Designing a minibinder against a bacterial Aha1-like protein

The target is a bacterial Activator of Hsp90 ATPase homologue 1/2-like C-terminal domain-containing protein: MQDSRTLSTSRVLPYSPEAIFSAFASAPVLASWWGPDGFTNTFDVFDFVVGGNWIFTMHGLDGTNYANTSYFEALEPGKLVVIRHDCPPYFTLTVRLSKVDGGTNLTWEQTFDDAATAQAVKARVGTANEENLNRLTLALGQGTQ

The starting binder has 63 residues: RRRRPLTPLQAEFERLMLQLAAQINELGDEEDEEDYIPILGLYFQEKPEEGIAKAKRALARNQ

Predicted complex (target, then binder):
């Protein structure tokens, strides 16, 4: 049952849960796929441990820079990544990995602090999330097993 | 987890963006929906005065 604060999507990726988890754990890999189409990233702090800070800047195609203050709220190797987006719009991203026939089922659940905010951005952010997962899939095909 | 304190301008900007989100849901105004993310982007570009001004203009559109 979908929470009005939550935008969610899922995919079966033809990679192991461990390979997918590693794409979050490596700064250069994560920087290469994070964000919607055309975005690049510069990491200032990347402490990939429970409670560790992730302070970075997203660079849009038009040269606009978006400062991001996040942290890793939970990490379970090969199973779970929970990221707190601790700047507006405030949300918590929960990524779950489970082994299935043909690879790994990845669920991507983005829960906003404010339901009206989630509803106001759902179309644009929903598209951005699909683009982000497309980029993850490509990054995994280029070097991660 | 302890949040970083907001400046007064950041706090006002965040409050206005919550109001704009509520207005979008209540009224369904397409211009407000199209403006929401670009206005929010000004928060991250360290342009809070411009963002506040644009948020106020968007809110006033439906008064």
């Amino acid at each position: 049952m979908q929470d009005s604060r939550t935008l969610s999507t899922s995919r079966v990726l033809p990679y192991s849960p461990e390979a997918i988890f590693s794409a979050f754990a490596s700064a250069p890999v994560l920087a290469s796929w994070w964000g919607p189409d055309g975005f690049t990233n510069t990491f200032d702090v990347f402490d990939f441990v429970v409670g560790g800070n992730w302070i970075f800047t997203m660079h849009g195609l038009d040269g606009t820079n978006y400062a991001n203050t996040s942290y890793f709220e939970a990490l379970e190797p090969g199973k779970l990544v929970v990221i707190r987006h601790d700047c507006p719009p405030y949300f918590t991203l929960t990524v779950r990995l489970s082994k299935v026939d043909g690879g790994t089922n990845l669920t991507w659940e983005q829960t906003f602090d404010d339901a009206a905010t989630a509803q106001a951005v759902k179309a644009r952010v929903g598209t951005a999330n699909e683009e982000n997962l497309n980029r993850l899939t490509l990054a995994l095909g280029q070097g991660t097993q | 987890r302890r949040r970083r304190p907001l400046t007064p301008l950041q706090a006002e900007f965040e409050r206005l963006m919550l109001q704009l989100a509520a207005q979008i849901n209540e009224l369904g105004d397409e211009e407000d929906e199209e403006d929401y993310i670009p206005i929010l982007g000004l928060y991250f570009q360290e342009k809070p005065e411009e963002g506040i001004a644009k948020a106020k203009r968007a809110l006033a559109r439906n008064q």

The target site includes a helix bearing A116, T117, A120, V121 and R124, a loop running from D86 to P89, and strand residues such as Y66, Y71 and Y90. The binder covers it with two helices and an arginine-rich N-terminal loop. All structures and binding outcomes here are computed predictions, and none is measured. Each round makes one or more replacements in the template, the best design so far.

1. What happens with R to K at position 4 of the binder? Result: predicted affinity is lower, and the template stays. In the N-terminal loop, R4 only grazes target T69, and lysine finds no lasting partner. Farther away, binder I37 and Y43 lose their packing on target V121 and P88, although the small local change does not explain why.

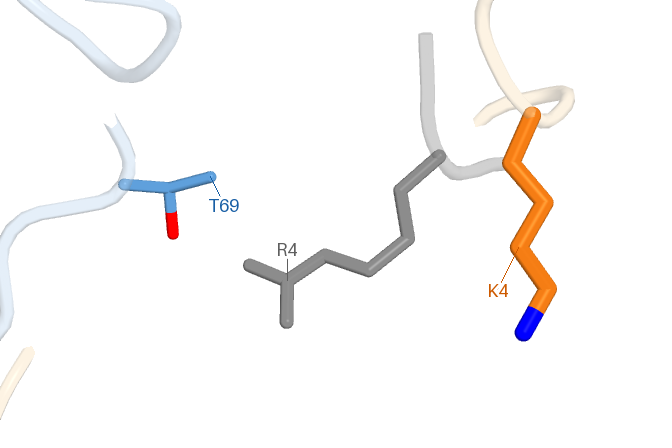
R to K at position 4 near target T69, with the old side chain gray, the new one orange and target residues blue. These views use one predicted model apiece and draw its polar contacts as dashes; the text follows the consensus of the predictions, so the two can differ.

2. How does F to M at position 44, in the second helix, fare? Result: it scores below the template and is dropped. The ring rests against target Y66, C87, P88 and P89. Methionine keeps C87 and P88 and reaches A67, but gives up Y66 and P89. In this template, a broad ring seems to span strand and loop better than a slender chain.

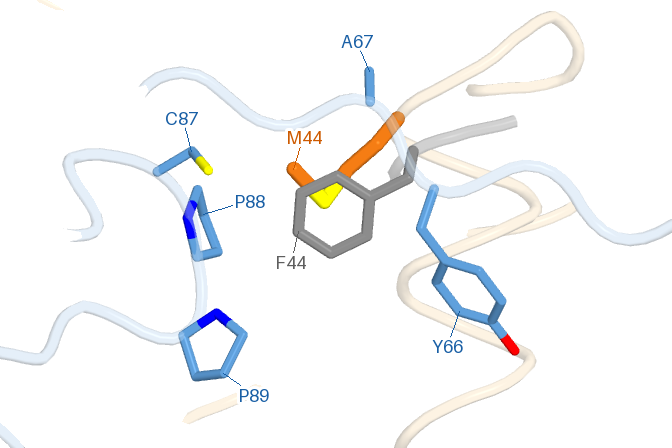
F to M at position 44, with target Y66, A67, C87, P88 and P89.

3. What does Y to L at position 36 do? Result: it is predicted to weaken binding greatly, so tyrosine stays. Y36 extends from the second helix onto target V121, whereas the leucine variant cannot be placed reliably on the target. A large aromatic side chain may be needed here, but there are no trustworthy new contacts to compare.

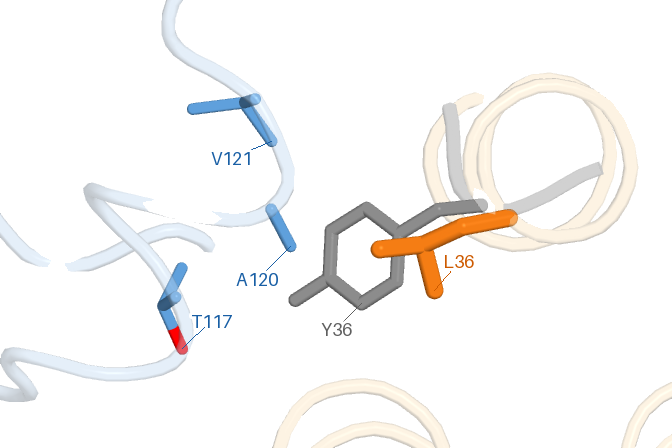
Y to L at position 36, laid onto the template's pose near target T117, A120 and V121.

4. What follows from L to V at position 18, in the first helix? Result: predicted affinity is far lower, and leucine is retained. Both residues touch target D114, but binder R3 loses its salt bridge to target D86, and binder A21 leaves target T117. Valine is shorter and its beta branch suits helices less well, which may disturb how this helix sits.

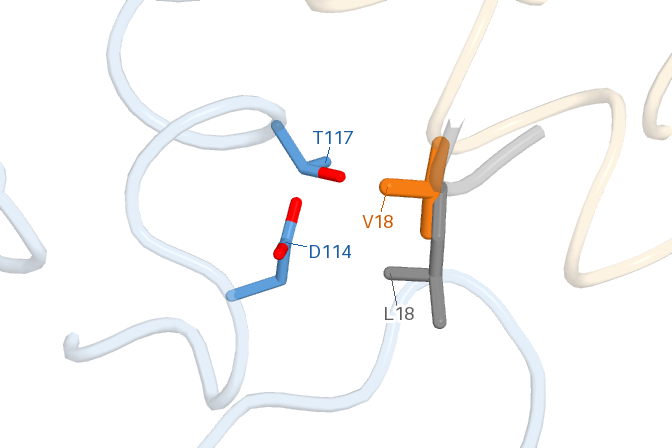
L to V at position 18, with target D114 and T117.

5. How does F to L at position 44 compare? Result: the variant scores below the template and is set aside. Where phenylalanine covers target Y66 and C87 through P89, leucine merely brushes A67 and P88. Being hydrophobic is apparently not enough without the shape or reach to meet this surface.

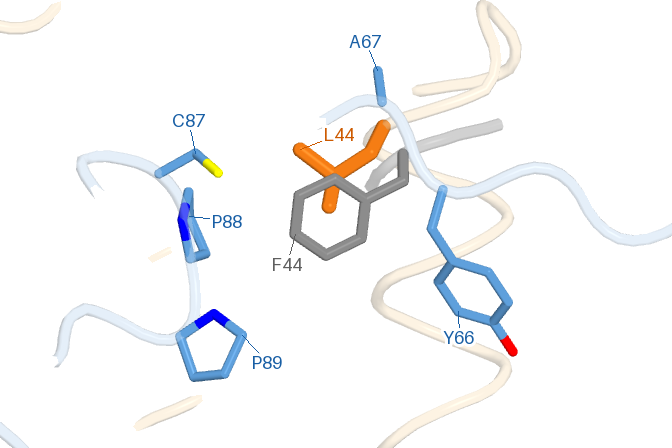
F to L at position 44, with target Y66, A67, C87, P88 and P89.

6. What about A to S at position 22, in the first helix? Result: it is predicted to weaken binding, and alanine remains. Either residue only skims target A116. Serine's lower helix propensity may contribute, as may the packing lost between binder I37 and target V121 and between binder F44 and target P89.

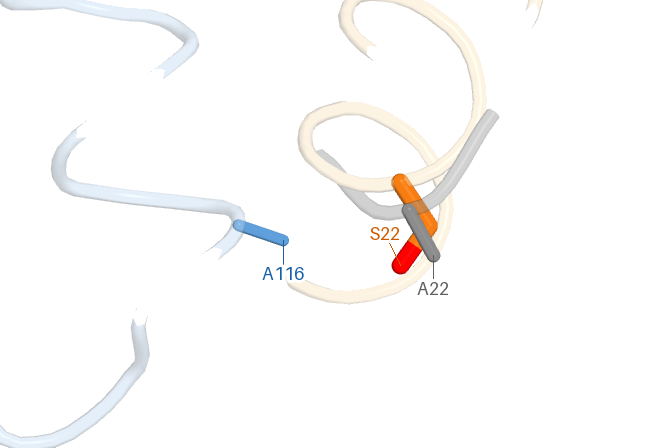
A to S at position 22, beside target A116.

7. What comes of combining R to K at position 3, E to F at 14, G to Y at 41 and Y to L at 43? Result: the design scores far below the template and is discarded. Originally, R3 forms salt bridges with target D86 and D113, E14 hydrogen-bonds to target Y90, Y43 leans on target P88, and G41 lies just against target Y66. The variant has no dependable binding arrangement. Crowding at position 41 is conceivable, but no replacement can be singled out.

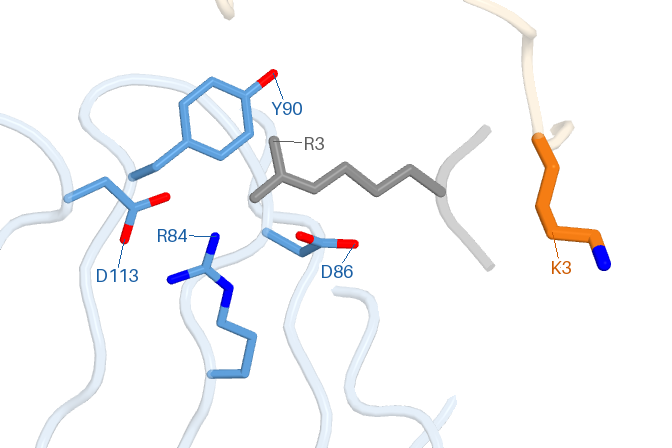
R to K at position 3, laid onto the template's pose near target R84, D86, Y90 and D113.

8. What does I to F at position 37, in the second helix, do? Result: predicted affinity is higher, and this becomes the template. Isoleucine packs against target V121 and R124, and phenylalanine keeps both while extending to V125. Covering more nonpolar surface along the target helix plausibly accounts for the gain. Binder F44 also trades target P89 for A67.

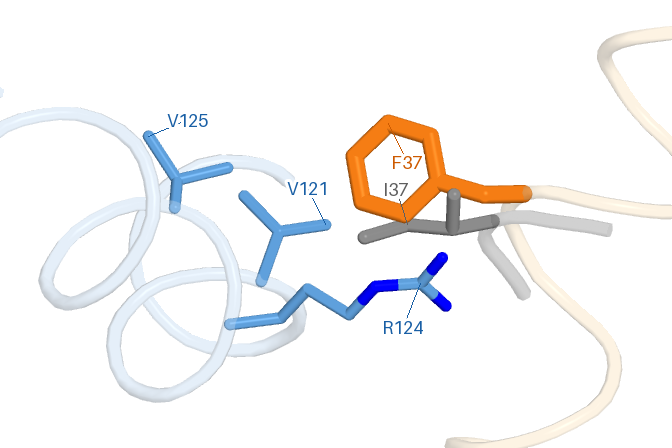
I to F at position 37, with target V121, R124 and V125.

9. How do Q to R at position 23, N to A at 25, P to E at 38 and F to M at 44 fare together? Result: they are predicted to strengthen binding, and all four enter the template. Positions 23 and 38 have no stable target partner before or after. A25 still touches target A116 and Q119 but lacks asparagine's hydrogen bonds to the target backbone. M44 leaves target C87 and P88, keeps Y66, and makes a backbone-to-backbone hydrogen bond with A67. Elsewhere, binder F13 meets target P88, and binder E34 forms a salt bridge with target R124. Removing proline and asparagine may steady the helices, but the credit belongs to the group, especially as M44 alone scores lower in round 2.

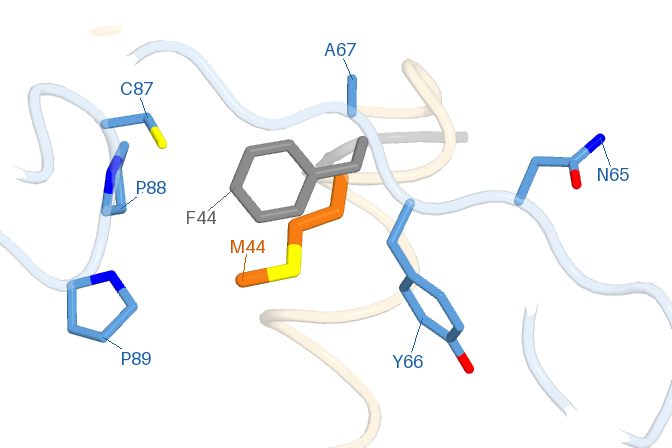
F to M at position 44, with target N65 through A67 and C87 through P89.

10. What happens with R to Y at position 3? Result: predicted affinity is about the same, and the template keeps arginine. In the loop, R3 lies against target Y90 but also near the positive charge of target R84. Tyrosine engages neither, so lost packing and relieved repulsion may cancel, or the position may simply contribute little.

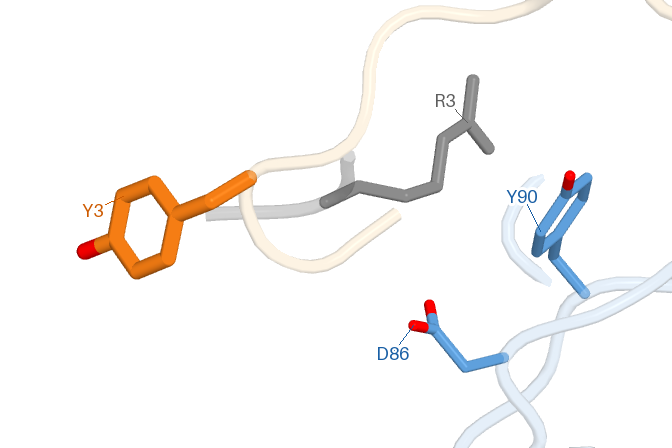
R to Y at position 3, with target D86 and Y90.

11. What is the effect of E to I at position 14, E to K at 34, F to D at 37 and L to P at 40? Result: predicted affinity is far lower, and none is kept. The template pairs E14 with target P88 and Y90, E34 with target R124, F37 with the target helix, and L40 with target P88 and P89. No reliable complex emerges for the variant. A reversed charge, a charge on a nonpolar patch and a proline within a helix could each contribute.

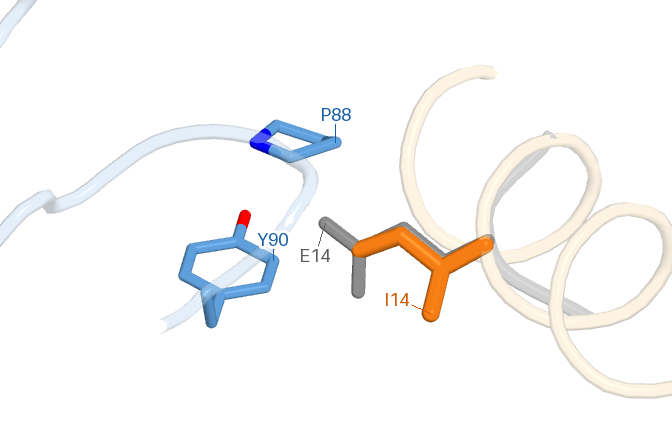
E to I at position 14, laid onto the template's pose near target P88 and Y90.

12. What about R to Q at position 1, A to V at 25, L to R at 40 and Y to K at 43? Result: the set scores far below the template, which stands. Q1 loses arginine's hydrogen bonds to target G51 and N53, while V25 keeps alanine's partners. R40 holds target P89 but not P88, and K43 lets go of P88 too. Binder E14 also parts from target Y90. Charged side chains probably suit the target's nonpolar proline rings poorly, though this round does not isolate them.

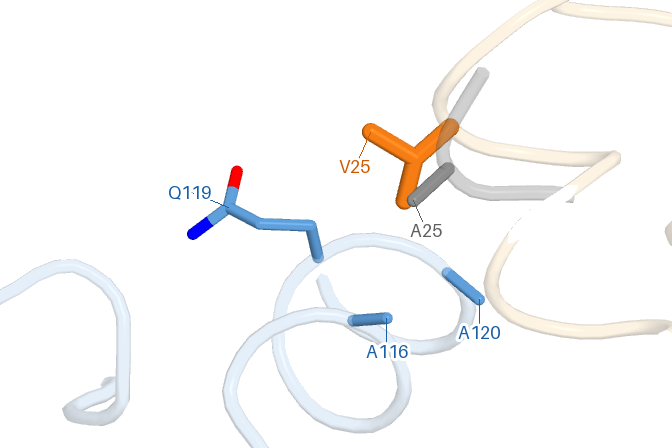
A to V at position 25, with target A116, Q119 and A120.

13. How does the design respond to R to Q at position 23, E to A at 26, Y to F at 36 and F to I at 37? Result: it scores about level with the template and is not adopted. Positions 23 and 26 remain without steady target contact. F36 adds target T117 and A120 to tyrosine's contact with V121, while I37 loses target V125 and binder E34 loses its salt bridge. Gains may offset losses, and the hydroxyl at 36 looks dispensable in this combination.

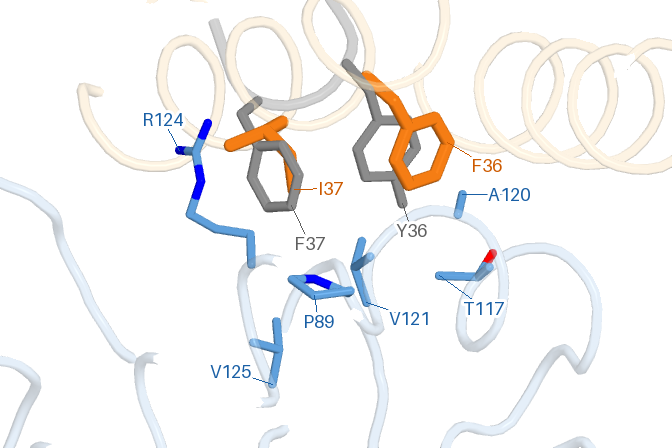
Y to F at position 36 and F to I at 37, with target P89, T117, A120, V121, R124 and V125.

14. What does F to N at position 37 do? Result: it is predicted to weaken binding sharply, so phenylalanine stays. Asparagine still touches target R124 but loses V121 and V125, and the salt bridge from binder E34 disappears. A small polar amide is probably a poor cover for these valines.

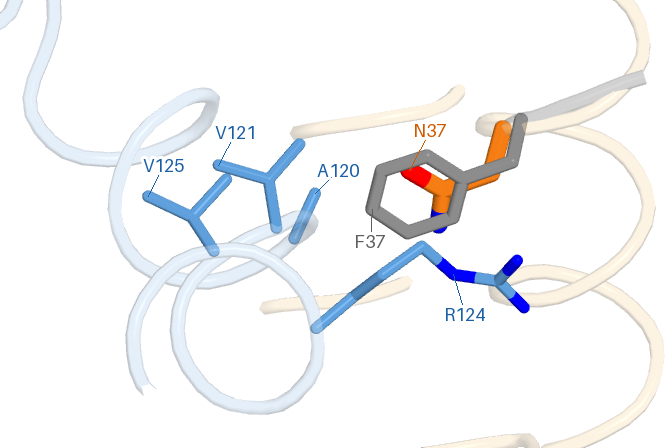
F to N at position 37, with target A120, V121, R124 and V125.

15. What follows from R to H at position 1, A to W at 22, E to Y at 34 and F to I at 37? Result: predicted affinity is much lower, and the template is unchanged. H1 keeps target N53 and Y71 but loses the hydrogen bond to the G51 backbone. W22, despite its bulk, only grazes target A116, as alanine does. Y34 cannot form the salt bridge to target R124, I37 misses target V125, and binder L18 and A21 lose target D114 and T117. These effects cannot be separated.

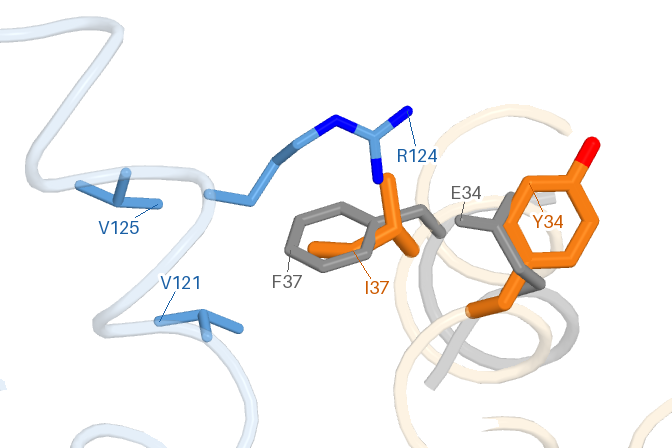
E to Y at position 34 and F to I at 37, with target V121, R124 and V125.

16. How does F to L at position 13, in the first helix, fare? Result: it scores above the template and takes its place. F13 rests on target P88, whereas leucine has no persistent target contact. Binder R4 gains packing on target T69 and C87, while binder F37 loses target V125. The N-terminal loop may settle better, but the contacts at position 13 do not explain the gain.

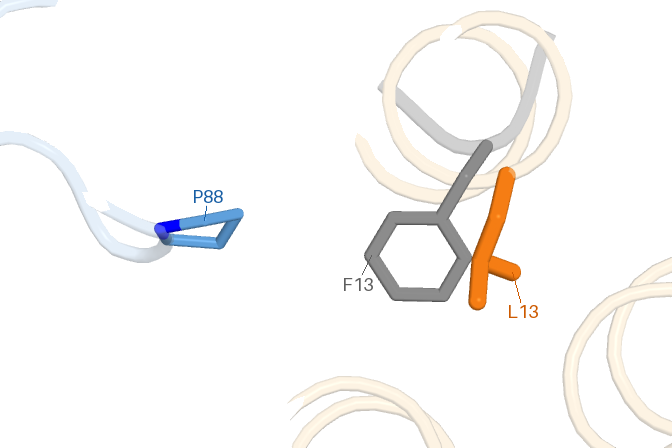
F to L at position 13, near target P88.

17. What happens with E to V at position 14, also in the first helix? Result: predicted affinity is essentially unchanged, and glutamate stays. E14 lies against target P88 and Y90 and hydrogen-bonds to the latter, while valine hardly reaches either. Binder R1 gains a salt bridge to target E73 as binder R4 loses target D86 and C87. The hydrogen bond from E14 appears to be either minor or compensated.

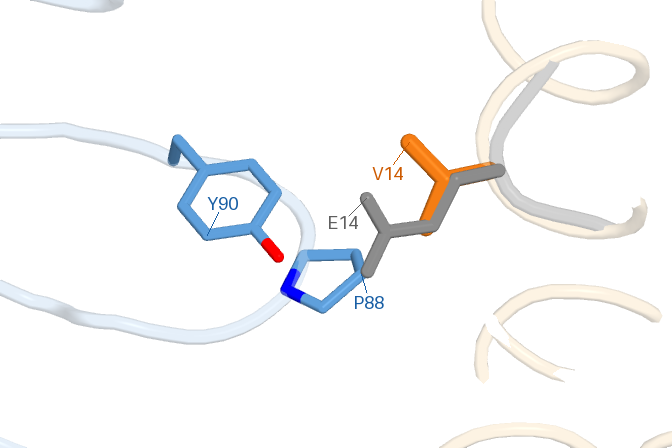
E to V at position 14, with target P88 and Y90.

18. What does F to I at position 37 do on its own? Result: it scores about the same as the template, which keeps phenylalanine. Both residues meet target V121 and R124. In this template the ring no longer reaches target V125, which may be why its advantage from round 8 has faded.

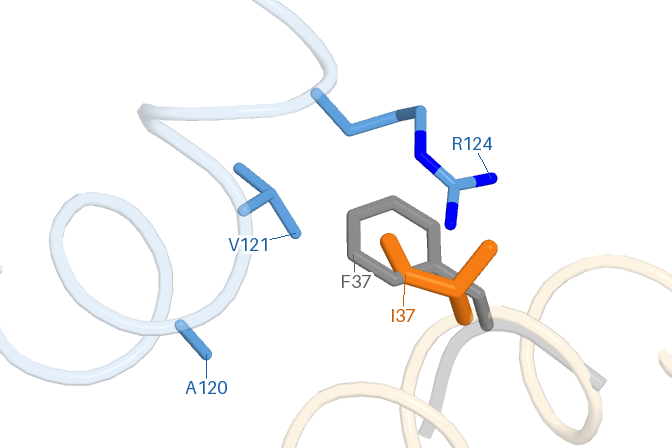
F to I at position 37, with target A120, V121 and R124.

The best design is the template from round 16, which scores far above the start and has a confidently predicted interface. It carries L13, R23, A25, F37, E38 and M44: RRRRPLTPLQAELERLMLQLAARIAELGDEEDEEDYFEILGLYMQEKPEEGIAKAKRALARNQ

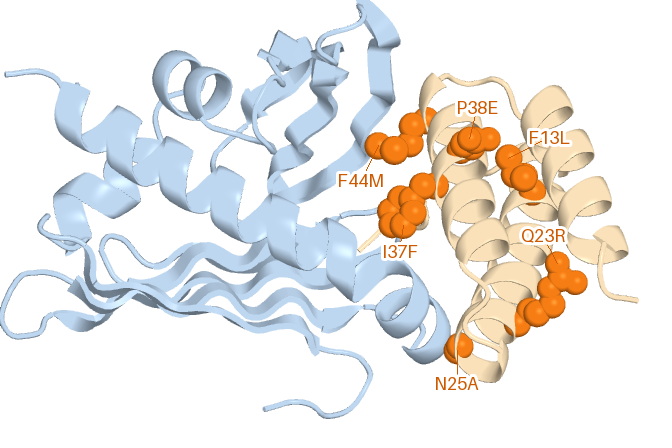
The final complex, with the target pale blue, the binder pale orange and side chains that differ from the start as orange spheres.

The predictions favor a binder that lays nonpolar side chains across the target's helix and proline pair. Against target V121, they favor an aromatic residue at binder position 36 and a sizeable hydrophobic one at 37, where phenylalanine matches or beats isoleucine depending on the template. Alongside, binder E34 offers a salt bridge to target R124, and binder L40 and Y43 cover the P88 and P89 patch, although these three are only changed in groups. Position 44 meets target Y66, with phenylalanine preferred in single comparisons and methionine accepted as part of a combination.

In the binder's first helix, the predictions favor leucine over valine at 18, alanine over serine at 22 and leucine over phenylalanine at 13. In its loop, they favor arginine over lysine at 4, while positions 3 and 14 each tolerate a replacement that removes their contacts. They argue against leucine at 36 or 44 and a small polar residue at 37, and, less certainly, against charged residues facing the target prolines or a proline at 40.